# Shaping a minibinder to an Lrp/AsnC family regulator

The target is an Lrp/AsnC family transcriptional regulator from Pseudomonadota, possibly just one domain of it.

Target sequence: MTKAADIDDHDVRILNALNEDGRISWRDLSDRIGLSLTPTLRRVRRLEESGIIRGYSARLDRDRLVGAMTVFITVTMERQIDDVLRAFEAKIGAQAEIVSAFLVTGVSDYLIHAAVRDLEHYRDLLAELTRIPGVAHIQSSFALKAITPLETGNLRPLHVPEPCVPEEGE

The site combines a helix running through target Leu119, Glu120, Arg123 and Leu126 with strand and loop residues, including Met69, Ile138 and Phe142. A 77-residue minibinder covers it with two helices.

Starting design: GRRRRRRRRRRRRRLREQLERMDLMVIILKLLQKKAAAAGDTSFQSIEAEVKFANFFARHFNNPDDLKKIVAELENQ

This is the structural model for those sequences.
């Protein structure tokens, strides 16, 4: 979010309701936020057009589809050559096991979040990573416990001033 | 130059050894799971058990020769 103070309390309620249920009806949404259908729809359209709502998708059970073993992998590259980095990034972007990956600061170059079925599956992933040109070092840590998963959660609103103009009756 | 080539060879060796150790760990885990299952114990089959095994393995087994001996011992039952 690069722009402050353009989102009010009604907008936050809309965003939270849609985050919980992207298929909520317009009537149920308007009832939850305390506006009539027309101003509710206008706000949703504005949030979509502005790009605050980037789209809608199904929530998938990745544990059952890909694997329940979570691994965090740090990779250090031999050199910071753009073509080598781009090839590495393309290779890991094609791997179904990779939930997310980041180019990071520090002693390592990449931080990778992977989901695998078991240790044998992890071993196969490790073998793939070691074959990628330019890889110098790989270190992995297996998650023993998930405390706050990244994929879910309600918005914690930034400070948002109360609107000065009533939205009702628009 | 020559210094870069020597460092690259050492890194490749370390990666290969890392993969070899992981291969041995998977073999040992599978042998232990098979032996436990034959005795009616499925506690080694869970993801939690595999993660705890990997954590124990990382802390206690650094020598591939020791790991190969363990594999041979488990296969000889």
């Amino acid at each position: 979010m690069t722009k402050a103070a353009d989102i009010d309390d009604h907008d936050v309620r809309i965003l939270n309701a849609l985050n919980e249920d992207g298929r909520i009806s317009w009537r149920d949404l308007s009832d939850r936020i305390g506006l009539s259908l027309t101003p509710t729809l206008r706000r949703v359209r504005r949030l979509e057009e502005s790009g605050i709502i980037r789209g809608y998708s199904a929530r998938l059970d990745r544990d059952r589809l890909v694997g329940a073993m979570t691994v965090f992998i740090t990779v250090t590259m031999e050199r910071q050559i753009d073509d080598v980095l781009r090839a590495f990034e393309a290779k890991i972007g094609a791997q179904a096991e990779i939930v997310s990956a980041f180019l990071v600061t520090g002693v390592s170059d990449y931080l990778i979040h992977a989901a695998v079925r078991d240790l044998e599956h992890y071993r196969d992933l490790l073998a793939e990573l070691t074959r990628i040109p330019g890889v110098a070092h790989i270190q992995s840590s297996f998650a023993l416990k998930a405390i706050t998963p990244l994929e879910t959660g309600n918005l914690r609103p930034l400070h948002v001033p109360e609107p000065c103009v009533p939205e009702e009756g628009e | 130059g020559r210094r870069r080539r020597r460092r690259r060879r050492r890194r490749r060796r370390r990666l290969r050894e890392q993969l070899e150790r992981m291969d041995l760990m998977v073999i040992i885990l599978k042998l232990l799971q098979k032996k436990a299952a034959a005795a009616g114990d499925t506690s080694f089959q869970s993801i939690e058990a595999e993660v705890k095994f990997a954590n124990f393995f990382a802390r206690h087994f650094n020598n591939p020769d020791d790991l190969k001996k363990i594999v041979a011992e488990l296969e000889n039952q």

Every structure and binding outcome here is computed rather than measured. Each candidate mutates the current lead, the best binder so far, and is compared with it.

## The middle of the first helix

Are L15W, L19V and I47E predicted to harm or help the complex? They are very harmful, leaving no reliable pose. In the lead, binder Leu15 rests on target Thr130, Val135 and Ile138, binder Leu19 on target Leu126 and Ala127, and binder Ile47 on target Met69 and Asp118. Altered packing, or a new acid beside Asp118, could be responsible.

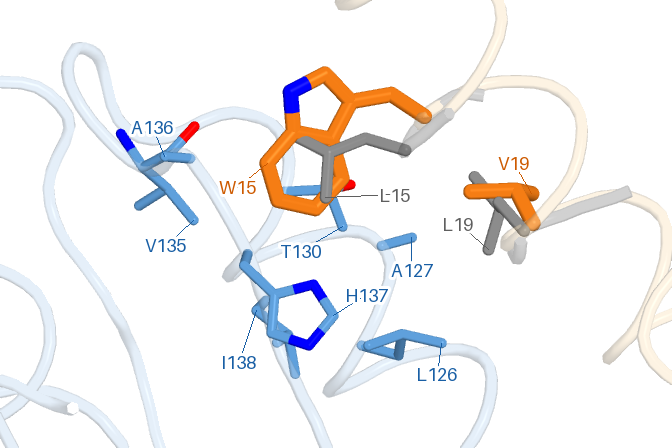
L15W and L19V near target Leu126, Thr130 and Ile138, with old side chains gray, new ones orange and target residues blue. In every panel, a dashed line is a polar contact in that particular model; the text follows the consensus of the predictions, so the two can differ.

Is the predicted effect of R12E, L19E and K30R enhancing, neutral or detrimental? Strongly detrimental, with no dependable placement. Binder Arg12 has no steady contact to lose, and arginine keeps the charge that binder Lys30 pairs with target Glu120. A carboxylate facing nonpolar target Leu126 is the likelier problem.

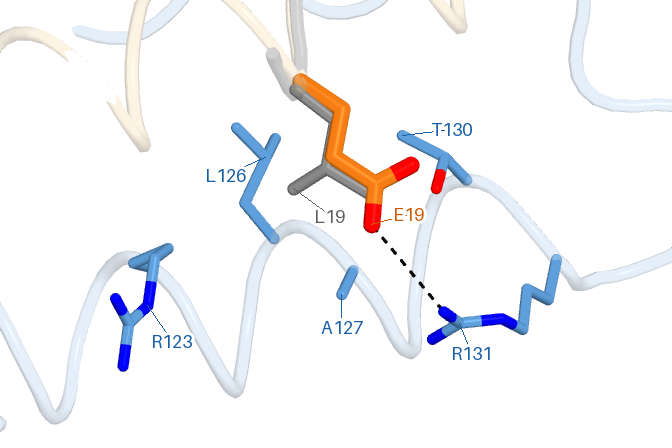
L19E beside target Leu126 and Ala127.

What net effect is expected from R12W, L19I, K30M and E50S? A large loss, and the pose is uncertain. Methionine cannot form the salt bridge to target Glu120, while serine may fall short of target Leu119, whose backbone hydrogen-bonds to binder Glu50.

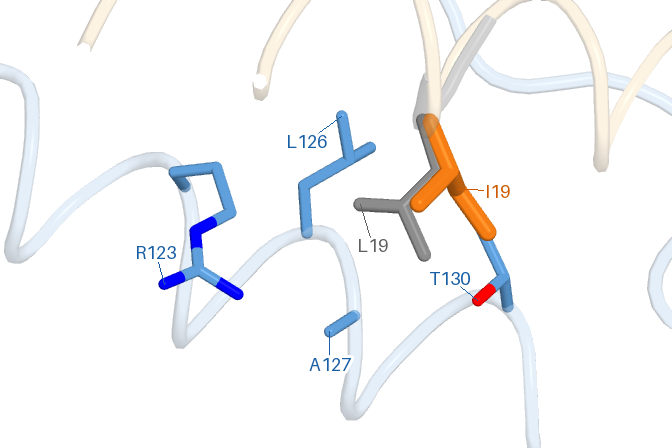
L19I overlaid on the earlier pose, near target Leu126 and Ala127.

Are L19I, M22S, D23Q and I47M a predicted help, a hindrance or neither? A major hindrance. Binder Ile19 meets target Thr130 instead of Leu126 and Ala127, and binder Ser22 only grazes target Tyr122, Arg123 and Leu126, where methionine packs. Binder Gln23 loses the salt bridge to target Arg123, and binder Met47 keeps only target Met69. These losses apparently outweigh a new hydrogen bond from binder Gln18 to target His137.

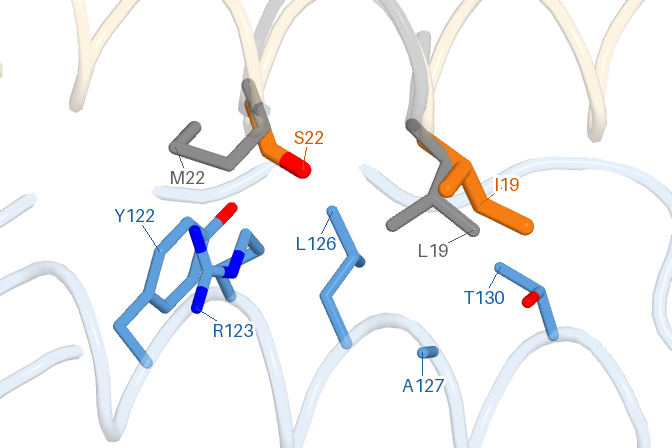
M22S and L19I near target Tyr122, Arg123 and Leu126.

Briefly, what do R8L, L15I and L19I do to modelled binding? They impair it severely, and no clear pose emerges. Binder Arg8 only brushes target Glu78, so the leucine replacements look more important. Isoleucine is similarly hydrophobic but branches nearer the backbone, which may spoil the fit.

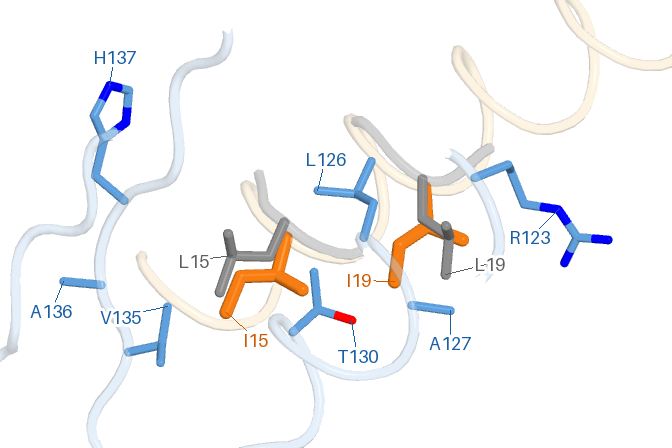
L19I and L15I overlaid on the earlier pose, near target Leu126, Thr130 and Val135.

## Across both helices

Is predicted binding lost with E48R, K52R and A58F? Yes, it declines sharply, with no trustworthy pose. None of these binder positions steadily touches the target in the lead, so the contacts do not explain it.

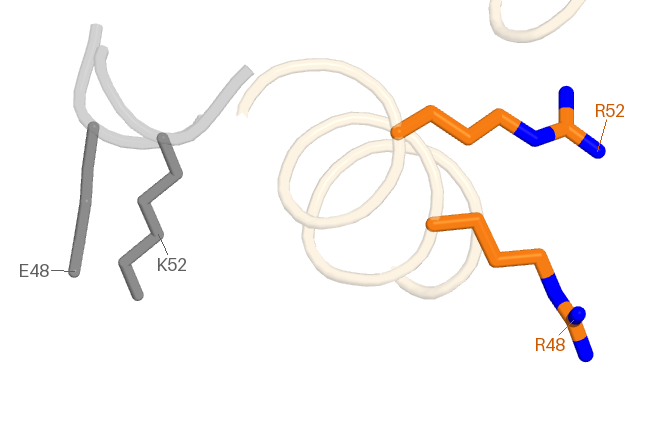
E48R and K52R overlaid on the earlier pose, with no target residue close enough to draw.

Are R11A, V26I and A58L expected to be harmful or helpful? Helpful, and this candidate becomes the current lead. Binder Ile26 reaches target Leu119, Glu120 and Arg123, where valine meets only Glu120. Binder Leu58 newly packs against target Phe142, while binder Ala11 keeps target Ala136 but gives up Glu78. Elsewhere, binder Asn55 gains target Leu144 and binder Leu29 loses target Leu119. Fuller nonpolar packing is a plausible explanation, though no mutation is isolated.

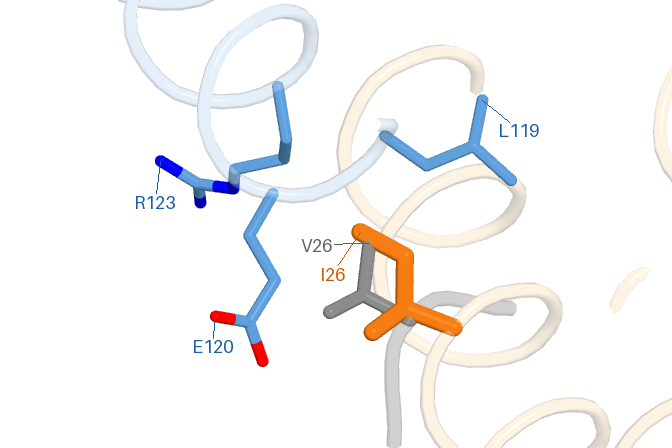
V26I against target Leu119, Glu120 and Arg123.

How do R12A, Q18L and D23A classify for predicted affinity? As strongly detrimental, with the placement unresolved. Leucine cannot make binder Gln18's hydrogen bond to the backbone of target Ile138, and alanine cannot make binder Asp23's salt bridge to target Arg123. Binder Arg12 has only a glancing contact with target Thr130 to lose.

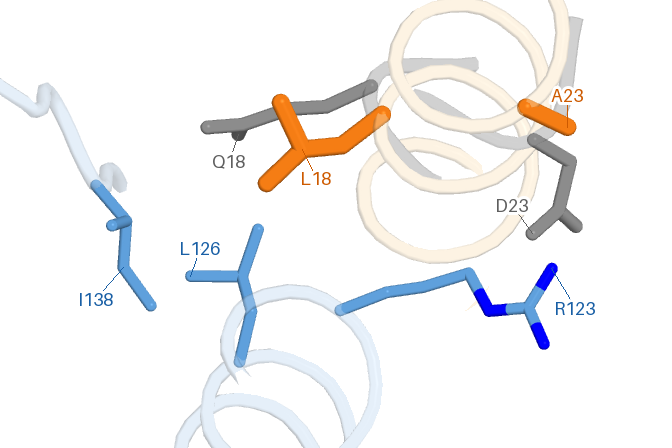
Q18L and D23A near target Arg123, Leu126 and Ile138.

What is the computed net effect of R8I, M25F and I26R? A large loss, with no credible pose. Binder Arg8 lies against target Glu78, and binder Met25 and Ile26 both cover target Leu119. A rigid ring may fit poorly there, and arginine at 26 could be repelled by target Arg123.

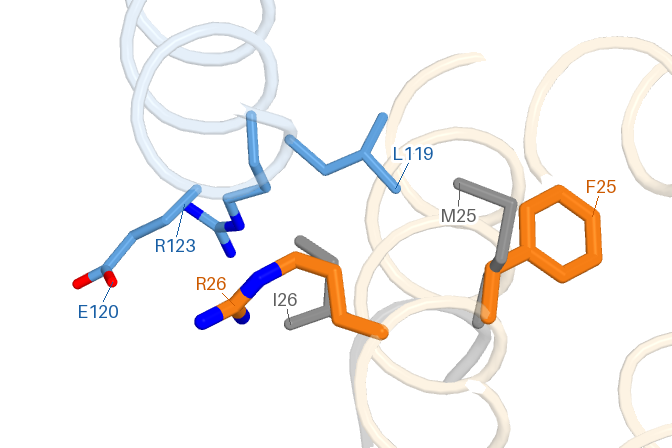
I26R and M25F near target Leu119, Glu120 and Arg123.

What is the predicted verdict on A11L, L15Q and E50D? A serious hindrance that leaves the pose in doubt. Leucine adds bulk beside target Ala136, and glutamine brings a polar group to target Val135 and Ile138. Aspartate may be too short to reach the backbone of target Leu119.

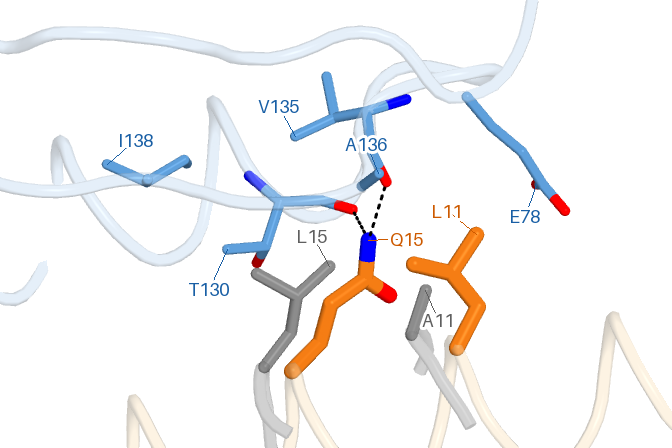
L15Q and A11L near target Val135, Ala136 and Ile138.

In brief, how do R8Y, K30L and F53L affect predicted binding? They greatly impair it, and no firm pose results. Binder Arg8 and Lys30 lose their positive charges opposite target Glu78 and Glu120, which may be the cost. Binder Phe53 only skims target Leu119 in the lead.

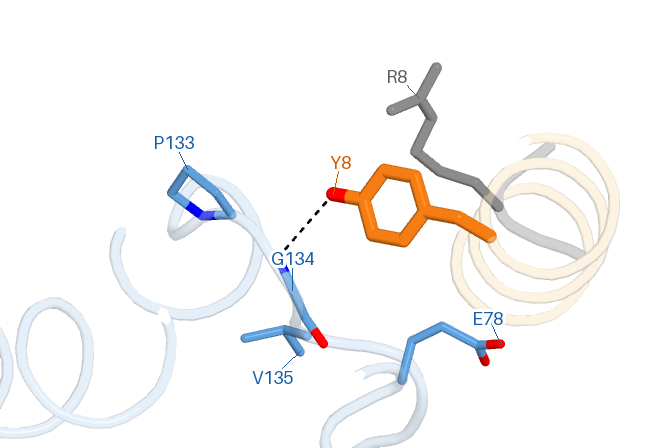
R8Y near target Glu78, Pro133 and Val135.

Is modelled binding lost with M22V, V51A, K52R and R59E? No, it improves, and all four mutations pass into the current lead. Binder Val22 keeps target Tyr122, Arg123 and Leu126 but releases Leu119. Binder Ala51 sits lightly where valine packs on target Met69 and Leu144, binder Arg52 gains Leu144, and binder Glu59 makes no steady contact.

Binder Asn55 moves from target Leu144 to Phe142, hydrogen-bonding to its backbone, while binder Glu50 loses its hydrogen bond to target Leu119. Smaller side chains may let the helices settle differently.

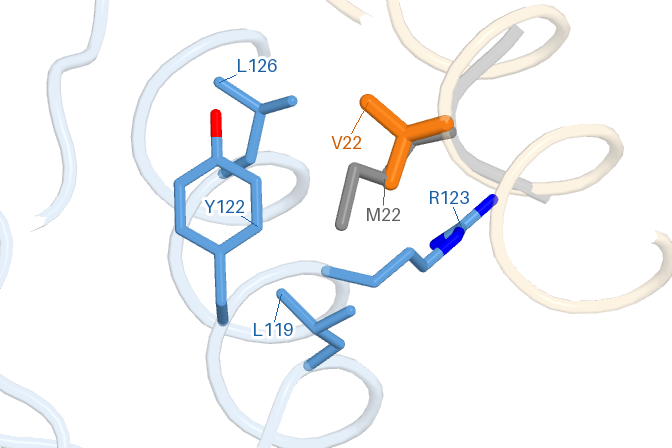
M22V beside target Tyr122, Arg123 and Leu126.

## The helix faces and their edges

Do R4Q, L19Y, A51Y and L58F harm or help the modelled complex? They harm it greatly, leaving no convincing pose. Glutamine removes a like-charge pairing with target Arg79, but three aromatic rings arrive with it. These could crowd target Leu126, Met69 and Phe142.

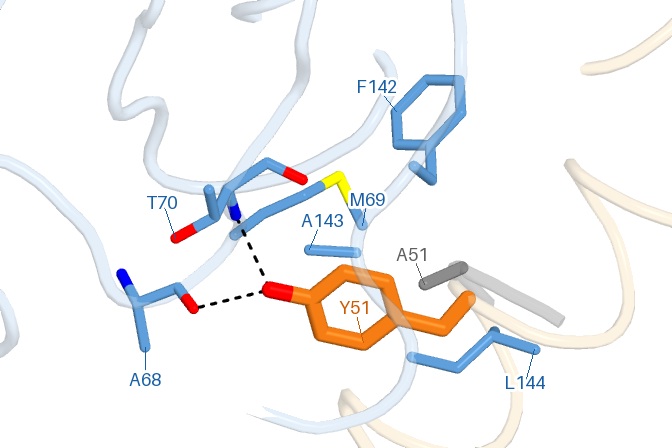
A51Y near target Met69, Phe142 and Leu144.

Are A11P, L15Y, L19I and D23N predicted to be enhancing, neutral or detrimental? Strongly detrimental. Binder Tyr15 hydrogen-bonds to the backbone of target Val135 but loses Ile138, and binder Ile19 loses target Thr130. Binder Asn23 offers target Arg123 a hydrogen bond in place of a salt bridge. Proline may distort the helix, which would fit binder Arg4 and Arg8 leaving target Arg79 and Glu78.

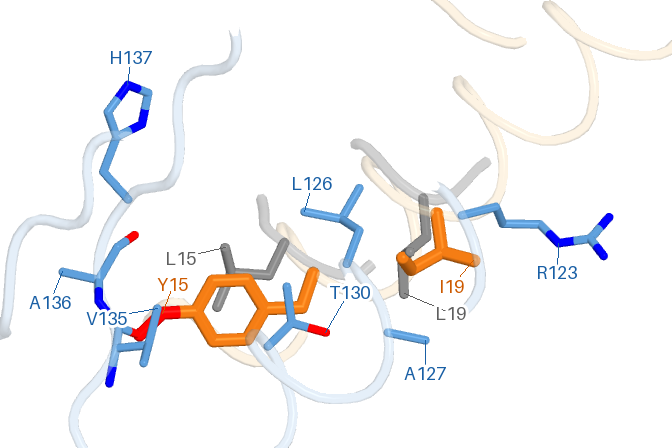
L15Y and L19I near target Leu126, Thr130 and Val135.

What net change is predicted for Q18D, I47V and H60N? Essentially none, so the current lead stays. Binder Asp18 loses the hydrogen bond to target Ile138, binder Val47 adds target Ala68 to Met69, and binder position 60 still has no steady contact. Either that hydrogen bond is dispensable or its loss is offset.

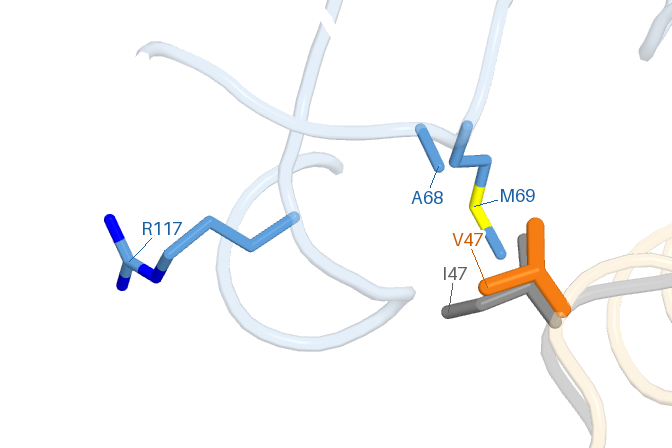
I47V near target Ala68 and Met69.

Should R12A, E48M, E50Q and L58D help or hinder predicted binding? They hinder it greatly, and the binder shifts. Alanine removes the hydrogen bond that binder Arg12 now makes to the backbone of target Thr130. Binder Met48 packs on target Leu144, but binder Gln50 and Asp58 lose target Leu119 and Phe142 respectively. Binder Met25, Ile47 and Ala54 also lose their packing on target Leu119 or Met69, suggesting that this patch matters.

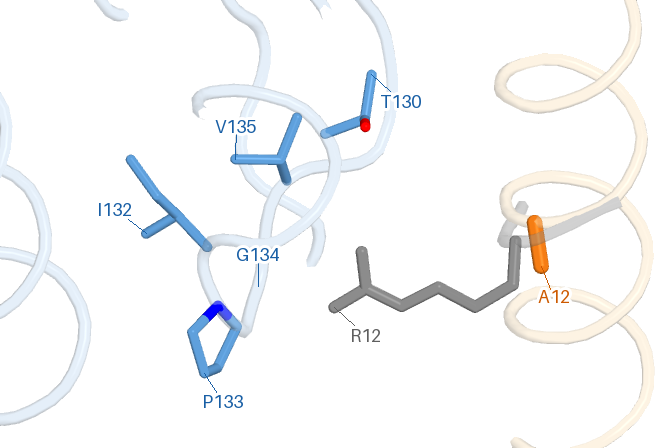
R12A near target Thr130 and Pro133.

In short, what is expected of R14Y, D23N, L29F and K30I? They impair predicted binding. Binder Tyr14 gains packing and a hydrogen bond with target His137, while binder Phe29 has no steady contact. Binder Asn23 and Ile30 give up the salt bridges to target Arg123 and Glu120, probably costing more than the new contacts return.

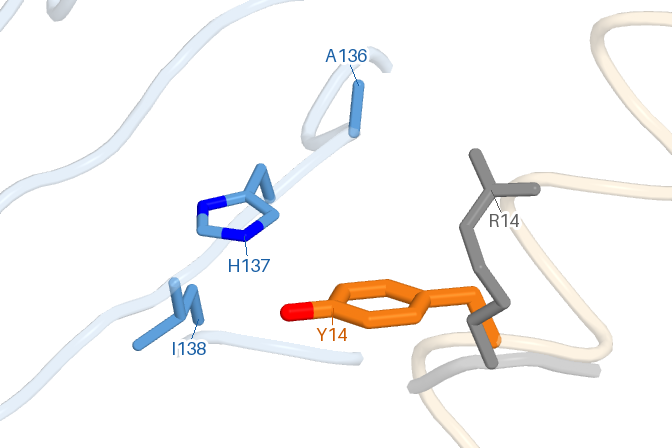
R14Y beside target Ala136, His137 and Ile138.

Is predicted binding lost with A11R, V22M, A51V and E59R? Yes, steeply, with no reliable pose. All four restore starting residues, adding bulk near target Ala136, Leu126 and Met69. The starting design accommodates them, so their effect probably depends on the surrounding sequence.

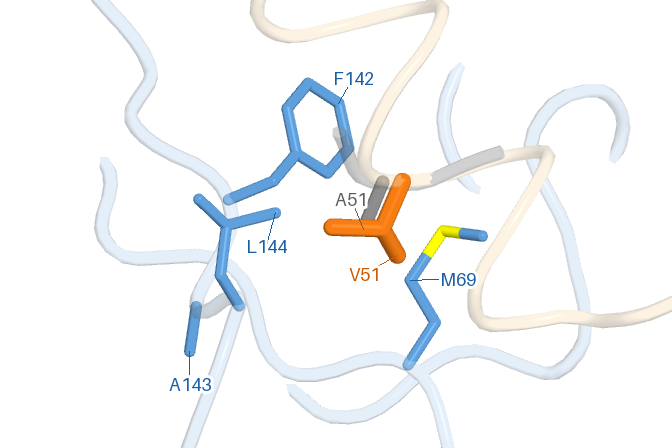
A51V near target Met69, Phe142 and Leu144.

## What the target wants

The best design carries R11A, M22V, V26I, V51A, K52R, A58L and R59E. It is predicted to bind far better than the start, with a confidently modelled interface.

Final design: GRRRRRRRRRARRRLREQLERVDLMIIILKLLQKKAAAAGDTSFQSIEAEARFANFFLEHFNNPDDLKKIVAELENQ

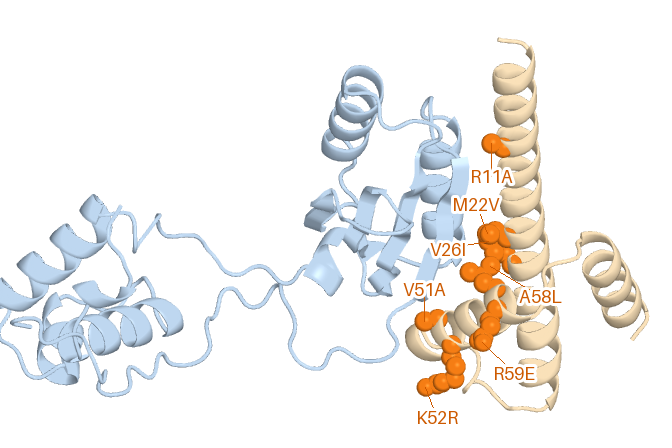
The final complex, with the target pale blue, the binder pale orange and side chains that differ from the start as orange spheres.

Because mutations come in groups, these preferences are inferences. Along the first helix, the predictions favor binder Leu15 against target Val135 and Ile138, and binder Leu19 against target Leu126 and Ala127. Binder Val22, Met25 and Ile26 continue this nonpolar face toward target Leu119. Complementary charges border it: binder Arg8 with target Glu78, binder Asp23 with target Arg123, and binder Lys30 with target Glu120.

On the second helix, they favor binder isoleucine or valine at 47 against target Met69, glutamate at 50 against target Leu119, and small residues at 51 and 54. Binder Arg52 and Asn55 then meet target Leu144 and Phe142.

The predictions argue against replacing binder Leu15 or Leu19, even with isoleucine, against neutralizing the salt bridges, and against crowding the interface with aromatic rings.